The target is 1,4-dihydroxy-2-naphthoyl-CoA hydrolase from Actinomycetota.

Target sequence: MLRTAGTLVERMGIELVEAAPERLVATMPVAGNTQPYGLLHGGASVVLAETLGSVGAALHAGPDRVAVGVDVNATHHRAVREGTVTGTAEPLHLGRTTASYQVVVTDEAGRRVCTARITSQLRDAPPR

Starting nanobody, numbered sequentially along the chain: EVQLLESGGGLVQPGGSLRLSCAASGRGFVLYSLAWFRQAPGKERELVSEIDMFGRTDYADSVKGRFTISRDNSKNTLYLQMNSLKPEDTAVYYCNAIRTYKRKLSEYWGQGTLVTVSS

Predicted structure:
């Protein structure tokens, strides 16, 4: 149950600070998540966004269903060299079979760094 | 930081039922894994049941089929429905909340509520 060591989220320092189907917030450090020129890797922003969309979809689905990611779209607007970025997810659609979230990643000044859309398919959980 | 307060303990005859509640105060209840532990006189504290942020549950073998853990994130409350109680279930029951944040473990305990199963 508590086997979180070694997960990508842990390695990247992603920390949830708010979670509900209607709104999720997480932070991620730039340090340790940079591309070779020292800027926040665009893919790191995508992992942050995917994490938020997946957690939101799972909360919406409830304990008897699972959320499986099927699409990620992201647009990168601004480079970040240091500090902490914040991802904020809000639902675009919370249905029976699909859930979609928009995630906006911002820097410490609140400027938009990345805009993402995360779509998940909702399925019944395997028998326990 | 989270503060936890248990209630619902008491004296019950074998075969009876009780429902324990654990009211949480503080921020971020949904982010915690929650659990019930118990400690009988002269024994070490043991895990009874746990529930993660998504509502997925696990139970000690000794209580499977008799106890049901649940959480209500809107009321910041953890529950334990205990059915078919046995004298062996007599213990102080503790609420537990745990979260790992930036590789630091935050763990909080309630004060406990006594459950006595006796004729």
């Amino acid at each position: 149950m508590l086997r979180t060591a070694g997960t990508l989220v842990e390695r990247m320092g992603i920390e949830l600070v708010e979670a509900a189907p209607e709104r999720l917030v997480a932070t991620m450090p730039v340090a340790g998540n940079t591309q070779p020129y020292g800027l926040l890797h665009g893919g790191a922003s995508v992992v942050l966004a995917e994490t938020l969309g997946s957690v939101g979809a799972a909360l919406h689905a409830g304990p008897d269903r699972v959320a499986v990611g099927v699409d990620v779209n992201a647009t990168h607007h601004r480079a970040v060299r240091e500090g902490t970025v914040t991802g904020t997810a809000e639902p675009l659609h919370l249905g029976r079979t699909t859930a979609s979230y928009q995630v906006v990643v911002t820097d410490e000044a609140g400027r938009r760094v990345c805009t993402a859309r995360i779509t998940s398919q909702l399925r019944d959980a395997p028998p326990r | 930081e989270v503060q936890l307060l248990e209630s619902g303990g008491g004296l019950v005859q074998p075969g009876g039922s009780l429902r324990l509640s654990c009211a949480a105060s503080g921020r971020g209840f949904v982010l915690y894994s929650l659990a019930w532990f118990r400690q009988a006189p002269g024994k070490e504290r043991e895990l009874v049941s746990e529930i993660d942020m998504f509502g997925r549950t696990d139970y000690a073998d000794s209580v499977k089929g008799r106890f049901t853990i649940s959480r209500d994130n809107s009321k910041n409350t953890l529950y334990l429905q205990m059915n078919s109680l046995k004298p062996e279930d007599t213990a102080v029951y503790y609420c537990n909340a745990i979260r790992t944040y930036k590789r630091k473990l935050s763990e909080y305990w309630g004060q406990g509520t006594l459950v006595t199963v006796s004729s």

All structures and outcomes here are computed, so any change in binding is a prediction rather than a measurement.

What does V30S do in the binder's CDR1, where valine rests against target A19? Predicted affinity is higher, and this variant becomes the current lead. S30 hydrogen-bonds to the A19 backbone, and binder I98 gains contact with target M1. A small hydroxyl probably suits this exposed strand backbone better than a nonpolar group.

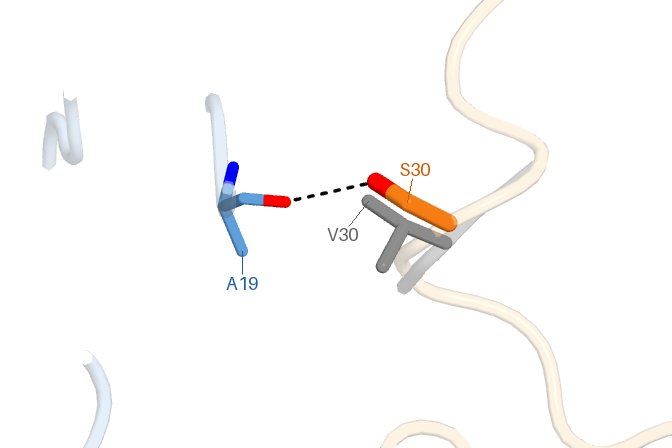
V30S beside target A19, with the old side chain gray, the new one orange and target residues blue. Here and below, any dashes link polar atoms that lie close in one sampled model; a bond that most other predictions lack is treated as absent in the text.

How does K102G fare in CDR3, where the lysine's backbone hydrogen-bonds to target E15? It scores about level with the current lead and is not kept. G102 only grazes target I14 and E15. Binder R99 gains a salt bridge to E15 while S30 loses its hydrogen bond, and such trades may cancel out.

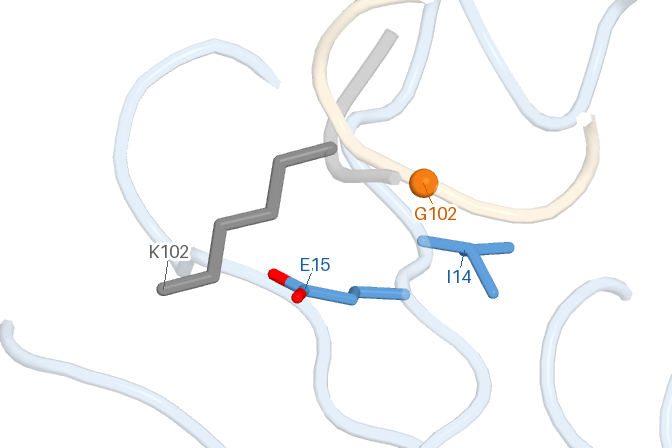
K102G near target I14 and E15, with the old binder laid onto the new pose.

In CDR2, binder D52 forms a salt bridge with target R3. What follows from D52F? The modelled interface deteriorates sharply, and no reliable pose emerges. Phenylalanine removes the negative charge and adds bulk, either of which could be responsible.

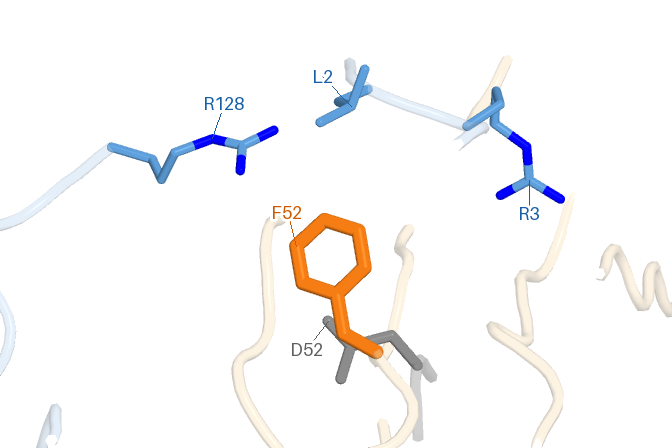
D52F with target L2, R3 and R128.

How does D52Q, a polar replacement for the same partner of target R3, compare? It too scores far below the current lead, with no dependable placement. Since aromatic and polar replacements both lose, aspartate's charge or short reach probably matters.

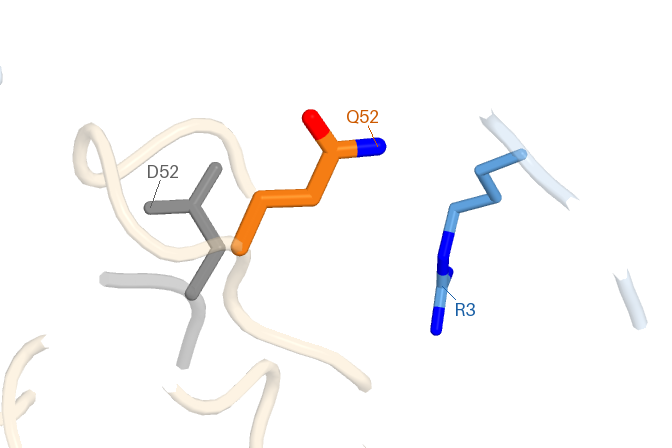
D52Q beside target R3.

Binder M53 only brushes target L16, A19, V55 and L59. What comes of M53V? It is predicted to diminish binding greatly, leaving the pose uncertain. Such light contacts do not explain the loss, though a short, branched side chain might distort CDR2.

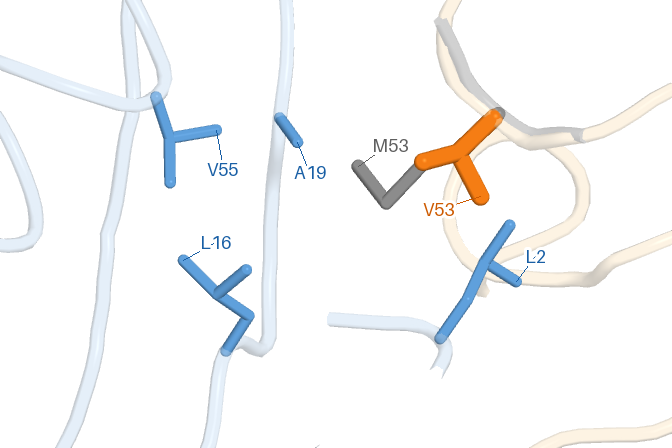
M53V among target L2, L16, A19 and V55.

What about S30G+D52G+G55D+R103K? Binder S30 bonds to the target's A19 backbone and D52 pairs with R3, while G55 lies loosely by P63 and R103 by E10 and E15. The variant underperforms badly in silico and has no trustworthy pose. Losing D52 fits the earlier results, but the four mutations cannot be separated.

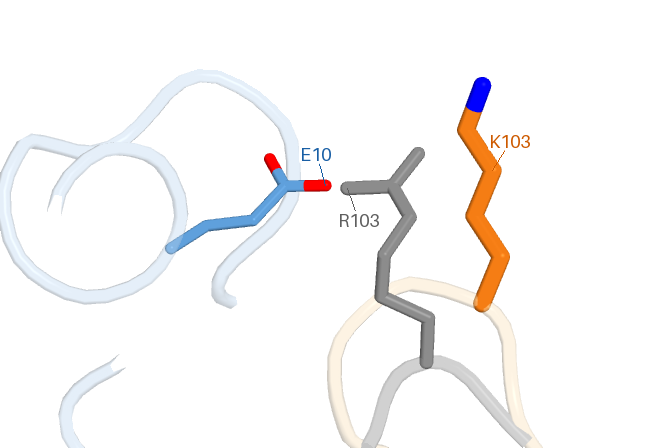
R103K near target E10.

Where does R56D+T57W+R99V+T100Y rank? Binder R56 lies against target P63, the T57 backbone bonds to R128, R99 bonds to the L16 backbone, and T100 skims L2. Predicted affinity is much lower. D56 forms a salt bridge with target R128 and W57 leans on that residue, but Y100 hardly reaches E10 and V99 has no lasting contact. The lost bond to L16 is one plausible cause.

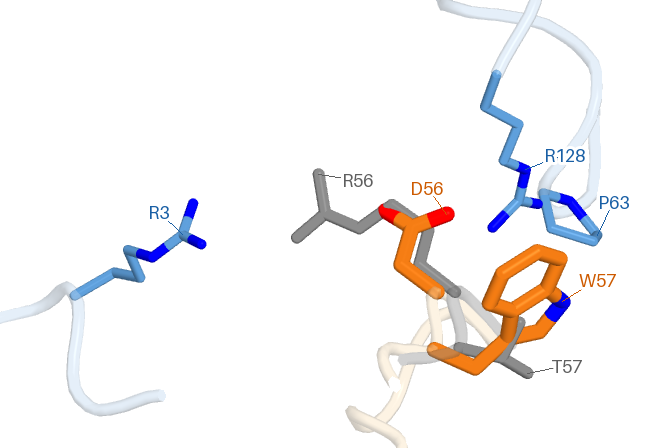
R56D and T57W with target R3, P63 and R128.

What happens when R56M alone replaces the binder arginine lying against target P63? The modelled interface deteriorates. M56 keeps the P63 contact and adds one with R128, so the contacts do not account for the decline.

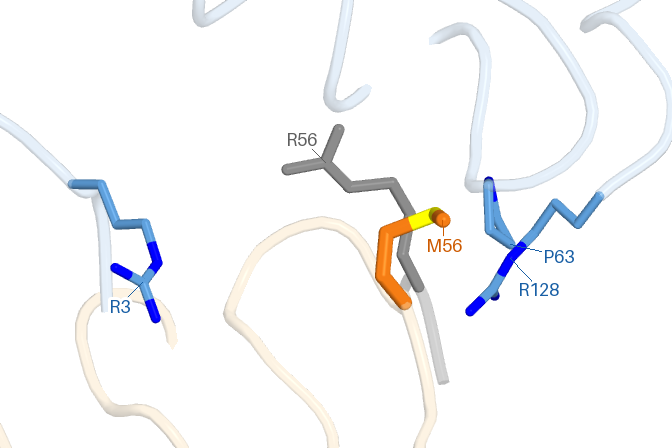
R56M with target R3, P63 and R128.

How does D52Q+M53L+T100N+K102I perform? It alters the binder's salt bridge to target R3, its light touches around L16 and on L2, and the residue whose backbone bonds to E15. It scores far below the current lead, without a credible pose. D52Q was very damaging alone and could suffice here.

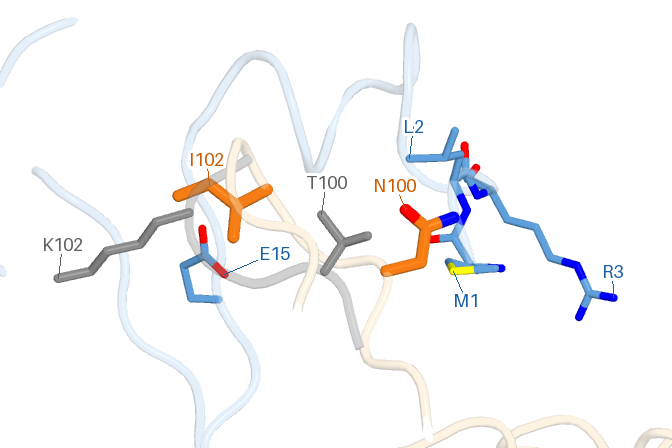
T100N and K102I near target M1, L2, R3 and E15, with the variant laid onto the earlier design's pose.

Binder L31 nestles against target L16, V17 and A19. What is the effect of L31P? Predicted affinity is far lower, and the binder cannot be placed with confidence. Proline shortens the hydrophobic side chain and constrains the backbone, which may spoil the fit of CDR1 along this strand.

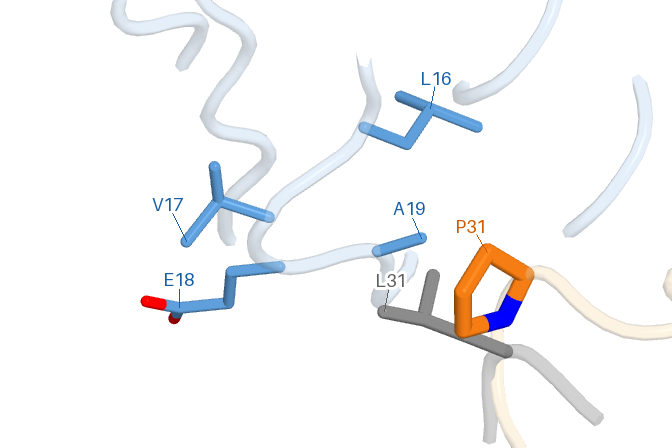
L31P beside target L16, V17, E18 and A19.

What does Y101F change, given that the binder's tyrosine lies against target E15? It is predicted to boost binding and becomes the current lead. The pose shifts, setting F101 among target L2, T4, V9, L16 and V55, with a backbone-to-backbone hydrogen bond to L16. Binder E50 and D52 now meet target M1, and M53 meets L2, although the S30 and K102 hydrogen bonds and the I98 contact disappear. Without its hydroxyl, the ring can probably enter this largely nonpolar pocket more easily.

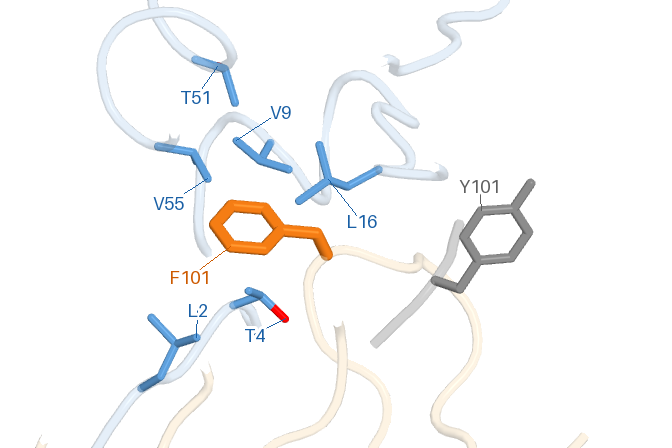
Y101F among target L2, T4, V9, L16, T51 and V55, with the old binder laid onto the new pose.

Binder G55 makes only glancing contact with target P63. How does G55F compare? Predicted affinity is essentially unchanged, so the current lead stays. F55 settles against P63 and binder M53 against L16, but the D52 contact with target M1 and the T57 bond to R128 are lost, perhaps offsetting the gains.

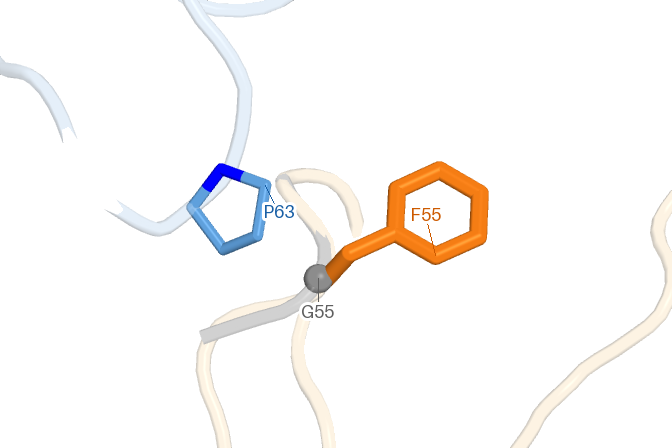
G55F beside target P63.

What results from S33V+R56L+R99M+R103E? Binder S33 grazes target L2, R56 rests on P63, R99 bonds to the L16 backbone, and R103 skims E10 through G13 and E15. The modelled interface deteriorates severely, even though binder S30 regains its bond. V33 and M99 make no stable contact, L56 scarcely touches the target, and E103 sits near the like-charged target E15. Repulsion and the lost R99 bond are both plausible contributors.

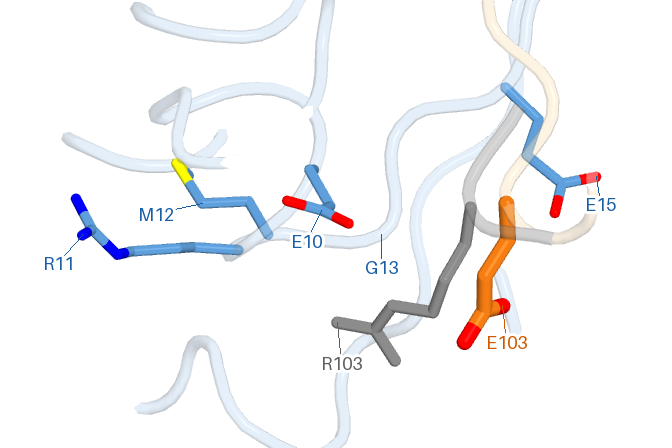
R103E with target E10, R11, M12, G13 and E15.

And L31N+G55L+D58Y+F101K? Binder L31 covers target L16 and V17, G55 brushes P63, D58 brushes M1 and R128, and F101 fills the pocket by V9 and L16. This variant underperforms heavily in silico, yielding no convincing pose. Putting polar or charged groups at two hydrophobic contacts is a likely cause, though no mutation is isolated.

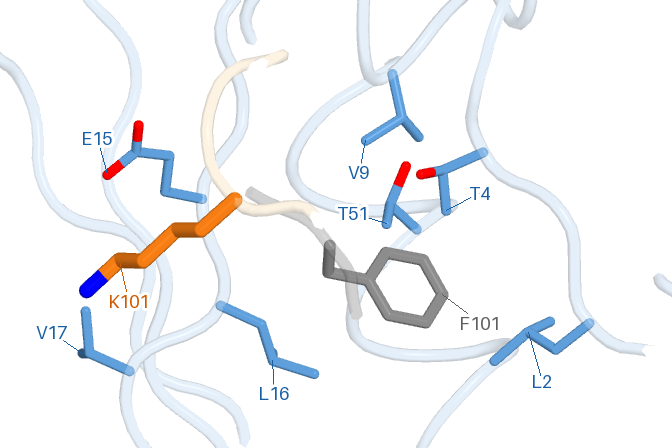
F101K near target L2, T4, V9, E15, L16, V17 and T51, with the variant laid onto the earlier design's pose.

Binder E50 lies against target M1. What does E50W do? The modelled interface holds about steady, and the mutation is not carried forward. W50 also rests on M1, while binder D52 loses that contact and F101 loses target T4. The larger ring seems to bring no net benefit.

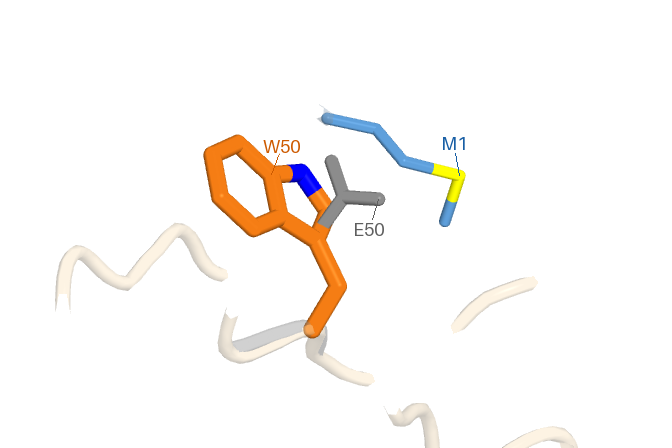
E50W beside target M1.

How does T57S+D58E+K102G+L105R fare? The binder's T57 backbone bonds to target R128, D58 lightly touches M1 and R128, K102 lies against E15, and L105 has no persistent contact. It outperforms the current lead in silico and replaces it. E58 reaches target M1, and the backbones of G102 and T100 hydrogen-bond to T4, while S57 and R105 make no steady contact. Binder S30 recovers its bond to A19 and M53 meets L16, but F101 loses its backbone bond and T100 its L2 contact. Glycine may let CDR3 settle against T4, yet K102G alone was neutral in an earlier lead, so no single mutation earns the credit.

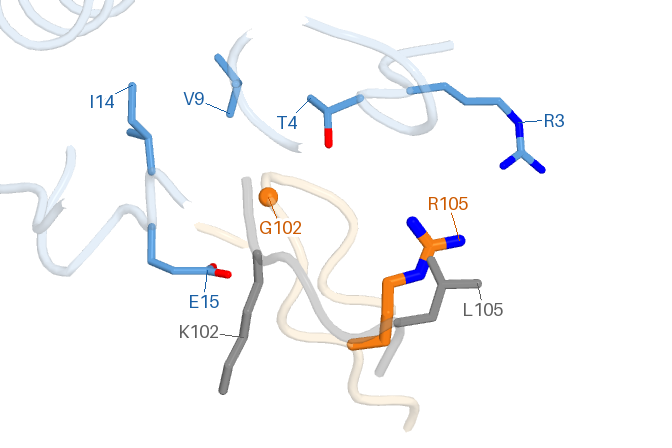
K102G and L105R with target R3, T4, V9, I14 and E15.

The best design overall is V30S+T57S+D58E+Y101F+K102G+L105R, which scores far above the starting nanobody and has a confidently predicted interface.

Final sequence: EVQLLESGGGLVQPGGSLRLSCAASGRGFSLYSLAWFRQAPGKERELVSEIDMFGRSEYADSVKGRFTISRDNSKNTLYLQMNSLKPEDTAVYYCNAIRTFGRKRSEYWGQGTLVTVSS

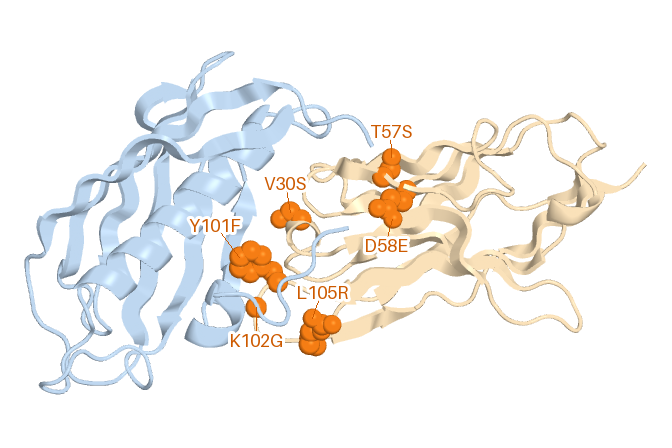
The final complex, with the target pale blue, the binder pale orange and side chains that differ from the start as orange spheres.

The predictions favor a binder that combines hydrophobic packing with hydrogen bonds to the target's backbone. The nonpolar contacts come from binder F101 against target T4, V9, L16 and V55, F54 against L2, V55, A58 and L59, M53 against L2 and L16, and L31 along L16 to A19. For polar contacts, they favor a small hydroxyl at binder position 30 for the A19 backbone, and arginines at 99 and 103 for the backbones of L16, E10 and R11. The CDR3 backbone adds bonds to target T4 and E15.

In CDR2, the models prefer aspartate at 52, which pairs with target R3 in an early lead and rests on M1 in the final design, and arginine at 56 beside P63. Extra bulk at binder positions 50 and 55 brings no predicted gain. They argue against proline at 31, valine at 53 and neutral replacements for D52. With less certainty, because these changes came in groups, they also disfavor removing R99, placing a charge at 101, or putting an acid at 103 near target E15.